# Nanobody swaps against Lutimaribacter plastocyanin

The target is plastocyanin from Lutimaribacter: MLRKTAAAALALGLISGSAYATEHEVAIVAGAFYPEITYVQPGDTVVIYNADDVPRKVFGDTFHFVTPNLHTGEEYTLTVTEGMPNEYFGKSFADDDSGESFGEGVTDAEQIADSDEDGKKMRGVLSFAPPPLDE

The starting nanobody, numbered sequentially along the chain: QVQLQESGGGLVQAGGSLRLSCAASGYVSRIRSVGWYRQAPGKEREFVAAIIPPDITRYADSVKGRFTISRDNAKNTVYLQMNSLKPEDTAVYYCAAIVRRSSRSLYWGQGTQVTVSS

Folding the sequences together gives this model.
């Protein structure tokens, strides 16, 4: 039942131009990520844009990426790689704060993320699982 | 290039309602999100509400349950329905659009005054 010649099915031809890569958009608004969970595959891109009036950096759970300080309307494009850590976080900065020493000496990225009034961290998730069925 | 035109502001008694409109023109296919912001005299501009594709809505805590953002794609217009208005809602209200692939990522309307008398 296994097809060792799946490459002969020309799936490689359909992949050769990265035609299957999906661009996802994630908005920062009201101190949160929307959607909170983005279902991704390696090779996809995630465009994170700030729709808030507070500048923010976005950073991965292991600091595998850290954005510039994103002002209102600014964006960062993340390329999804195999095995990339699932969680990322956000933290606000003042307009003139570059965040040059950001993350230095920190062992838990979630600890430095913004919190809402209830203590919920500003967290997003990149999930490699199939999206939930909503039948 | 995106142009935004606000309307619907005015003077209203506390407890009253207003509906603001933000009509978009130009390269509207590039709009990612539309939001409402407000600025009272002597205060920093603050977020009020946003509508994000496909139709996700978010609100500042101070307006939740009283304000509703919506859109009419046929008219390229975003609305802010403001109910149960309070004197602290008095401000100039701005709509803003975040757009992709433009010389500017952020476009503002000119603002419309909302004044809530006690």
């Amino acid at each position: 039942m296994l097809r060792k010649t799946a490459a002969a099915a020309l799936a490689l031809g359909l992949i050769s131009g990265s035609a299957y890569a999906t661009e996802h958009e994630v908005a920062i608004v009201a101190g949160a990520f929307y959607p909170e969970i983005t279902y991704v595959q390696p090779g996809d891109t995630v465009v994170i844009y700030n729709a808030d009036d507070v500048p923010r950096k976005v950073f991965g759970d292991t600091f595998h990426f850290v954005t510039p300080n994103l002002h209102t309307g600014e964006e960062y494009t993340l390329t999804v790689t195999e095995g990339m850590p699932n969680e990322y976080f956000g933290k606000s900065f003042a307009d003139d704060d570059s965040g040059e020493s950001f993350g230095e000496g920190v062992t838990d990225a979630e600890q430095i993320a913004d919190s809402d009034e209830d203590g919920k961290k500003m967290r997003g998730v990149l999930s490699f699982a199939p999206p939930p069925l909503d039948e | 290039q995106v142009q935004l035109q606000e309307s619907g502001g005015g003077l209203v008694q506390a407890g009253g309602s207003l509906r603001l409109s933000c009509a978009a023109s130009g390269y509207v296919s590039r709009i990612r999100s539309v939001g409402w912001y407000r600025q009272a005299p002597g205060k920093e501009r603050e977020f009020v509400a946003a509508i994000i594709p496909p139709d996700i809505t978010r609100y500042a805590d101070s307006v939740k349950g009283r304000f509703t953002i919506s859109r009419d794609n046929a008219k390229n217009t975003v609305y802010l329905q403001m109910n149960s208005l309070k004197p602290e809602d008095t401000a100039v209200y701005y709509c803003a659009a975040i757009v992709r692939r433009s010389s500017r990522s952020l476009y503002w309307g000119q603002g419309t005054q909302v004044t809530v008398s006690s």

All structures here are computed, and each outcome reflects a predicted interface score rather than a measured affinity.

1. R32H with R100N is predicted to impair binding. In the starting design, our first incumbent, R32 of CDR1 lies against target E25 and Y49 and forms salt bridges with E25 and E75, while R100 of CDR3 also pairs with E25. Histidine and asparagine are shorter and essentially neutral, and the mutant cannot be placed reliably. Lost charge pairing is the likely cause, though we cannot apportion it between the swaps.

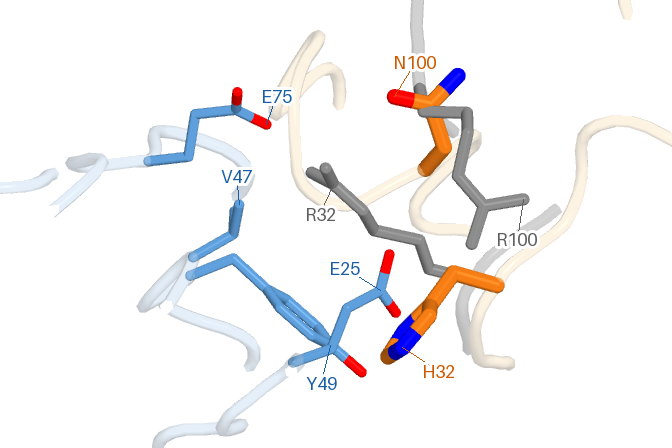
R32H and R100N laid onto the incumbent's pose near target E25, Y49 and E75, with old side chains gray, new ones orange and target residues blue. The close-ups each come from a single predicted structure, whose polar contacts are dashed; the text follows the consensus of the predictions, so the two can differ.

2. Y59L, in CDR2, is predicted to be harmless but no real gain. The tyrosine only grazes target A30, and the leucine makes no lasting contact, so the ring seems to contribute little. The incumbent stays.

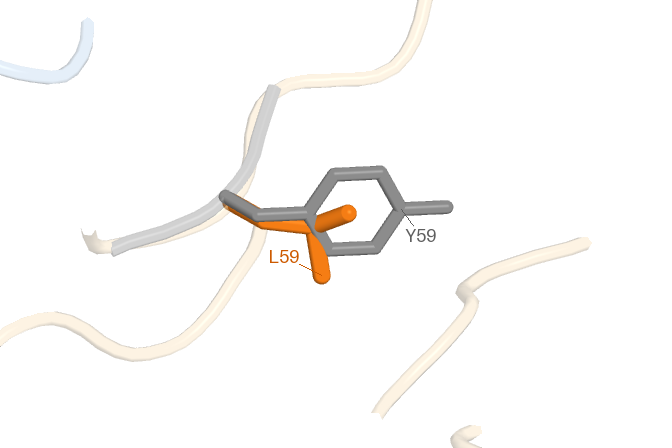
Y59L, with no target residue close enough to be drawn.

3. The calculation disfavors I56L, S105T and L106G together. In the incumbent, I56 of CDR2 rests on target Y34; in CDR3, S105 hydrogen-bonds to the backbone of target G73 and L106 covers target T72. Glycine removes that cover and may loosen the loop, while the other swaps alter side-chain branching. No convincing complex emerges, and any of them could be responsible.

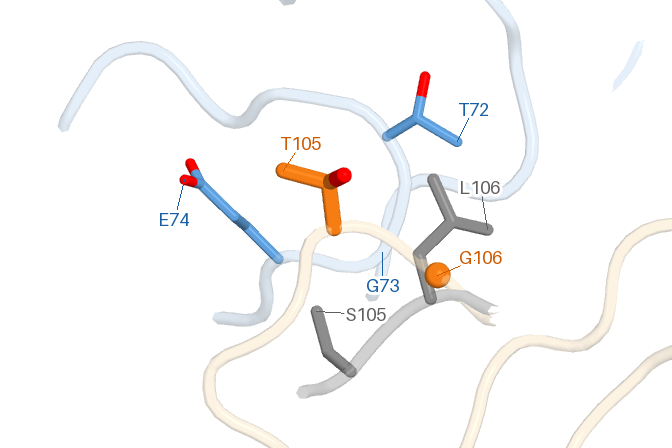
S105T and L106G laid onto the incumbent's pose beside target T72, G73 and E74.

4. Predicted affinity falls with S33A, S105A and L106K. S33, in CDR1, only brushes target Y49 and A51. Alanine at 105 lacks the hydroxyl that can bond to target G73, and lysine puts a charge where leucine meets target T72. Those CDR3 changes are plausible culprits, but the mutant's placement is too uncertain to tell.

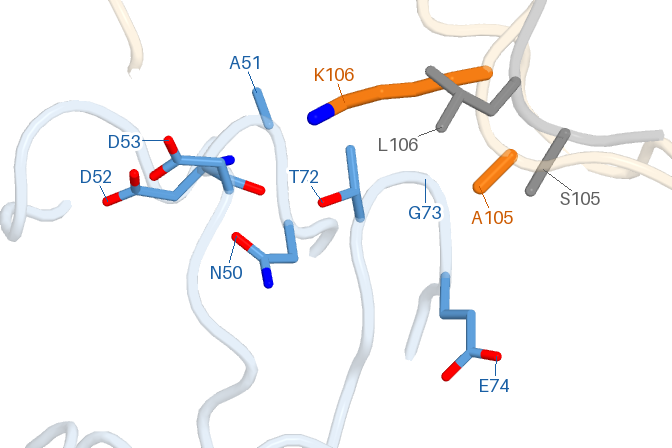
L106K and S105A laid onto the incumbent's pose near target A51, T72, G73 and E74.

5. R32Y with R100N is inferior by the score. A tyrosine might in principle stack with target Y49, but neither new residue can replace the salt bridges to target E25 and E75. As with the histidine version, no dependable pose is found, which again suggests that this acidic patch needs positive partners.

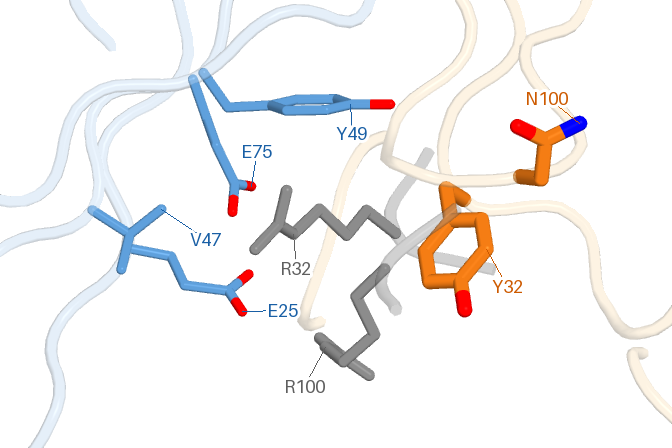
R32Y and R100N near target E25, V47, Y49 and E75.

6. The combination Y59W, I98F and R100M is predicted to be harmful. The incumbent's I98, in CDR3, fits against target Y49, A51 and G73, where a phenyl ring may be too bulky. Methionine keeps much of the length of R100 but not the charge that pairs with target E25, and tryptophan enlarges a peripheral residue. The mutant has no trustworthy pose, so these effects cannot be separated.

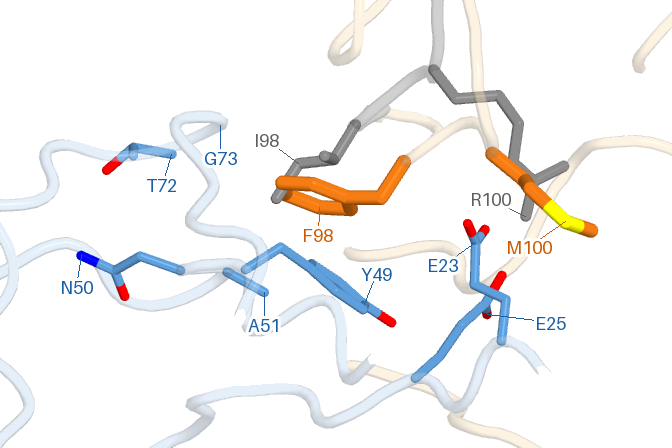
I98F and R100M near target E25, Y49, A51 and G73.

7. R32S with R58K is disfavored by the calculation. Serine has neither the reach nor the charge to engage target E25 and E75. Lysine retains the charge at 58 in CDR2, where arginine lies against target V29. Position 32 is the more drastic change, but with no reliable complex and no single swap, blaming it is an inference.

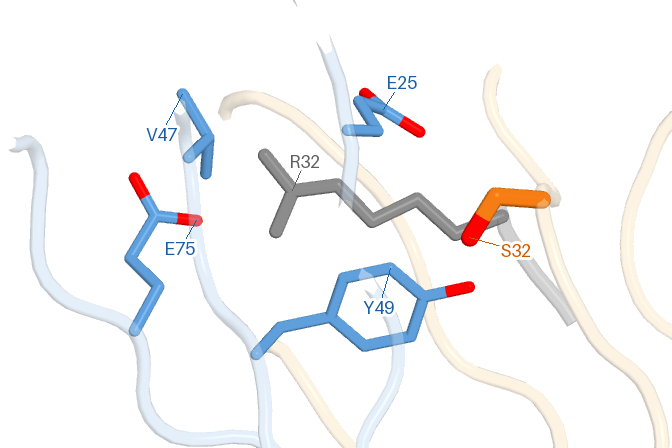
R32S laid onto the incumbent's pose near target E25, Y49 and E75.

8. R32Y paired with L106I is predicted to weaken binding. R100 is retained this time, and isoleucine keeps a hydrophobic group available for target T72, yet the mutant still finds no clear placement. This hints that R100 cannot serve the target's glutamates without R32, although the altered branching at 106 may also matter. The starting design remains the incumbent.

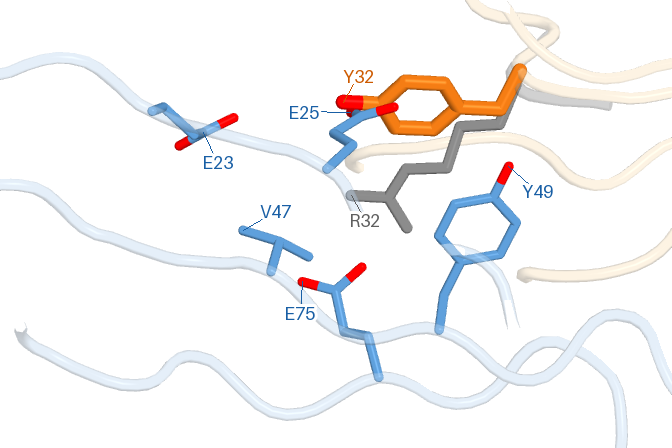
R32Y laid onto the incumbent's pose near target E23, E25, Y49 and E75.

9. Predicted affinity rises with P53F, in CDR2. Neither proline nor phenylalanine holds a steady contact with the target. Elsewhere, close packing is actually lost between binder R32 and target E25, binder Y37 and target D53, and binder I52 and target V29. The contacts do not explain the gain; replacing a proline may simply let the loop settle differently. This mutant becomes the incumbent.

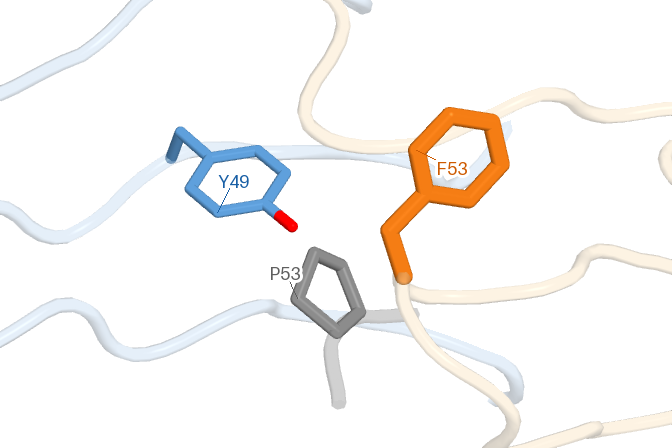
P53F beside target Y49.

10. F53R is inferior to the new incumbent by the score. The arginine finds no lasting partner, despite the target's many acidic residues. Binder R32 and S33 gain packing against target E25 and Y49 respectively, but binder R100 loses its salt bridge to E25, which may account for the decline. Extra positive charge is apparently not useful in itself, and F53 stays.

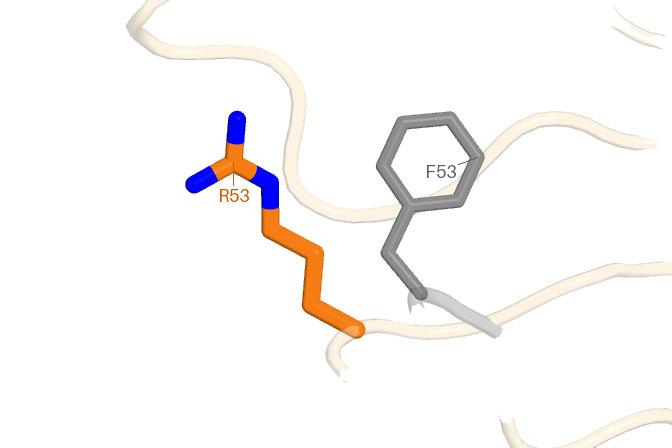
F53R, with no target residue near enough to be shown.

11. I52L with R58V, both in CDR2, is predicted to improve binding greatly. Where I52 only skims target A27 and Y49, leucine sits firmly against target A27 and Y34. Valine keeps the contacts of R58 with target V29 and Y34, and a compact, uncharged group probably suits that hydrophobic surface better. Binder R32 and S33 gain packing on target E25 and Y49, while binder F47 leaves target A30 and binder I56 leaves target Y34. Neither swap can be credited alone, and both pass into the incumbent.

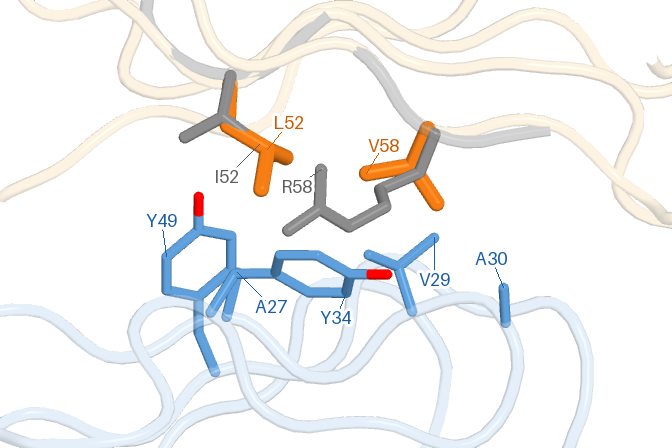
R58V and I52L near target A27, V29, A30 and Y34.

12. With I98L, predicted affinity falls sharply. Leucine still touches target Y49, A51 and G73 and adds T72, but the surroundings change. Binder framework residue Y37 loses its hydrogen bond to the backbone of target A51, and the packing just gained by binder R32 and S33 disappears. Binder R45 gains a salt bridge to target D53 and binder F47 returns to target A30, while binder D61 approaches the like-charged target D118. Moving a single branch point seems enough to seat the nanobody less well.

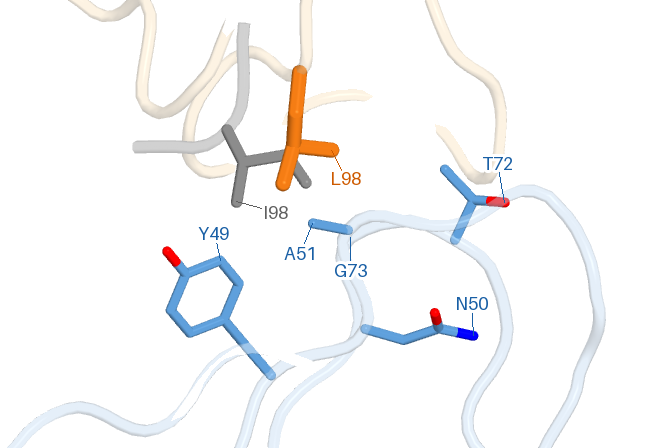
I98L against target Y49, A51, T72 and G73.

13. The calculation strongly disfavors I98V. Valine keeps isoleucine's beta branch but is a carbon shorter; it reaches target Y49 and G73 and no longer A51. Binder framework residue F47 also loses its packing against target D53. Taken with the leucine result, this suggests that the site needs both the length and the shape of isoleucine.

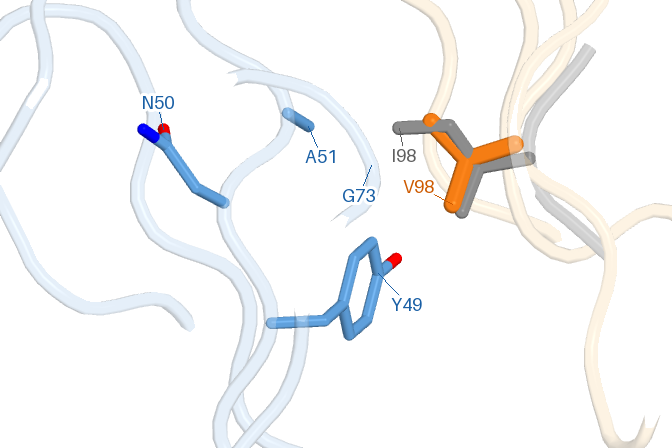
I98V near target Y49, A51 and G73.

14. R32K, I98L and R101K together are predicted to be very harmful. Lysine at 32 keeps the salt bridge to target E25 but loses E75 and Y49, which arginine's broad guanidinium can also reach. L98 retains isoleucine's partners, and K101 in CDR3 gives up a faint contact with target E23. The pose shifts: binder F47 loses its packing and backbone hydrogen bond with target D53, while binder R45 and R104 pair with target D53 and E74 respectively. Since I98L is very costly alone, the lysines' share is unknown.

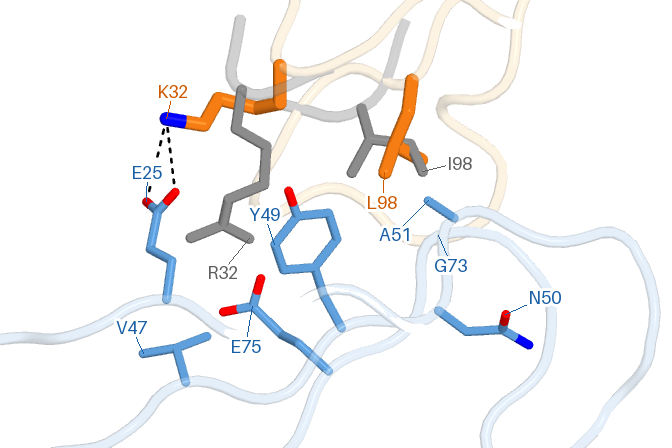
I98L and R32K near target E25, Y49, A51, G73 and E75.

15. V58M with I98T is far inferior by the score, and no credible complex is obtained. Methionine puts a longer, flexible chain where valine meets target V29 and Y34. Threonine is valine-sized and brings a hydroxyl to the largely nonpolar contact with target Y49, A51 and G73. The I98V result makes threonine a reasonable suspect, without clearing methionine.

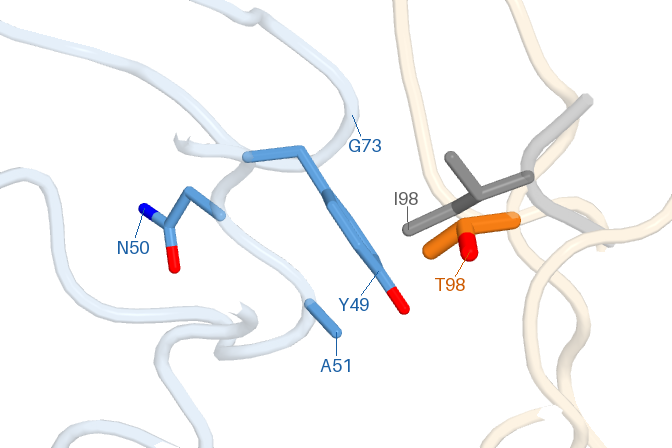
I98T near target Y49, N50, A51 and G73.

16. R32K, Y59I and I98T are predicted to impair binding severely. This mutant, too, cannot be placed with confidence. Position 59 only grazes target A30 and tolerated leucine earlier, so the likelier causes are the shorter, polar residue at 98 and the loss of the guanidinium that spans target E25 and E75. The incumbent is unchanged.

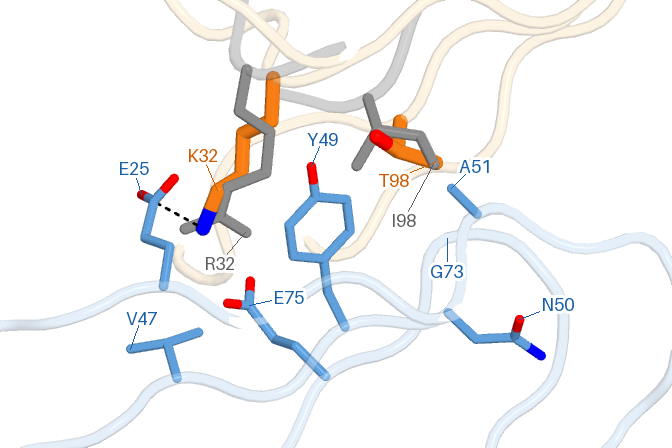
R32K and I98T near target E25, Y49, A51 and E75.

17. The calculation favors V34I, P54N and R101Y together. In CDR3, tyrosine turns the marginal contact of R101 with target E23 into a hydrogen bond. N54 in CDR2 lightly touches target P35, and position 34 in CDR1 has no steady contact before or after. Binder L52 now reaches target V29 and binder F53 settles against target E25 and V26, although binder R32 gives up its close packing with E25. The new bond and a reseated CDR2 could both contribute, but no swap is isolated. All three are kept.

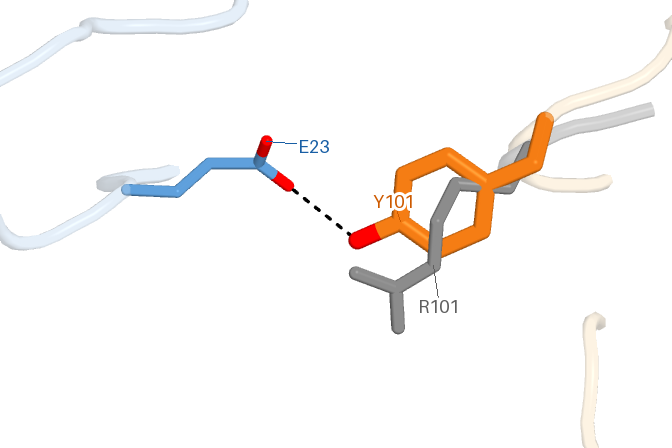
R101Y beside target E23.

This last mutant is the best design of the run, with a confidently modelled interface and predicted binding far better than at the start. It carries V34I, I52L, P53F, P54N, R58V and R101Y.

Its sequence: QVQLQESGGGLVQAGGSLRLSCAASGYVSRIRSIGWYRQAPGKEREFVAAILFNDITVYADSVKGRFTISRDNAKNTVYLQMNSLKPEDTAVYYCAAIVRYSSRSLYWGQGTQVTVSS

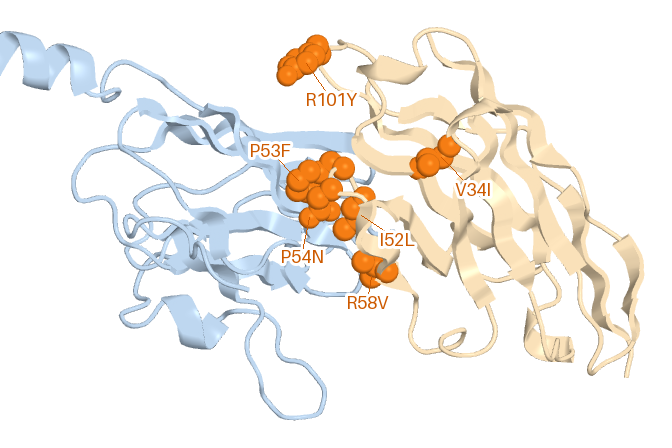
The whole final complex, with the target pale blue, the binder pale orange and side chains that differ from the start as orange spheres.

The predictions favor positive charge placed precisely at the target's acidic strands: binder R32 bridging E25 and E75 while lying against Y49, and binder R100 also pairing with E25. Every mutant replacing either arginine scores worse, though always alongside other swaps. Nearby, binder Y101 supplies a hydrogen bond to target E23.

The nonpolar surfaces appear to want closely fitted side chains. The clearest preference is for isoleucine at binder 98, against target Y49, A51 and G73, where even leucine and valine are heavily penalized. In CDR2, the favored set is L52 and V58 over target A27, V29 and Y34, with F53 against target E25, V26, P35 and Y49.

Binder S105 and L106 hold target G73 and T72 and seem worth keeping, though neither is tested alone. Framework Y37 and F47 hydrogen-bond with target A51 and D53 but are never varied, nor is binder D61, which remains near the like-charged target E117. Binder 59 tolerates leucine. On these predictions, avoid neutralizing binder 32 or 100, reshaping 98, or putting arginine at 53, where it finds no partner.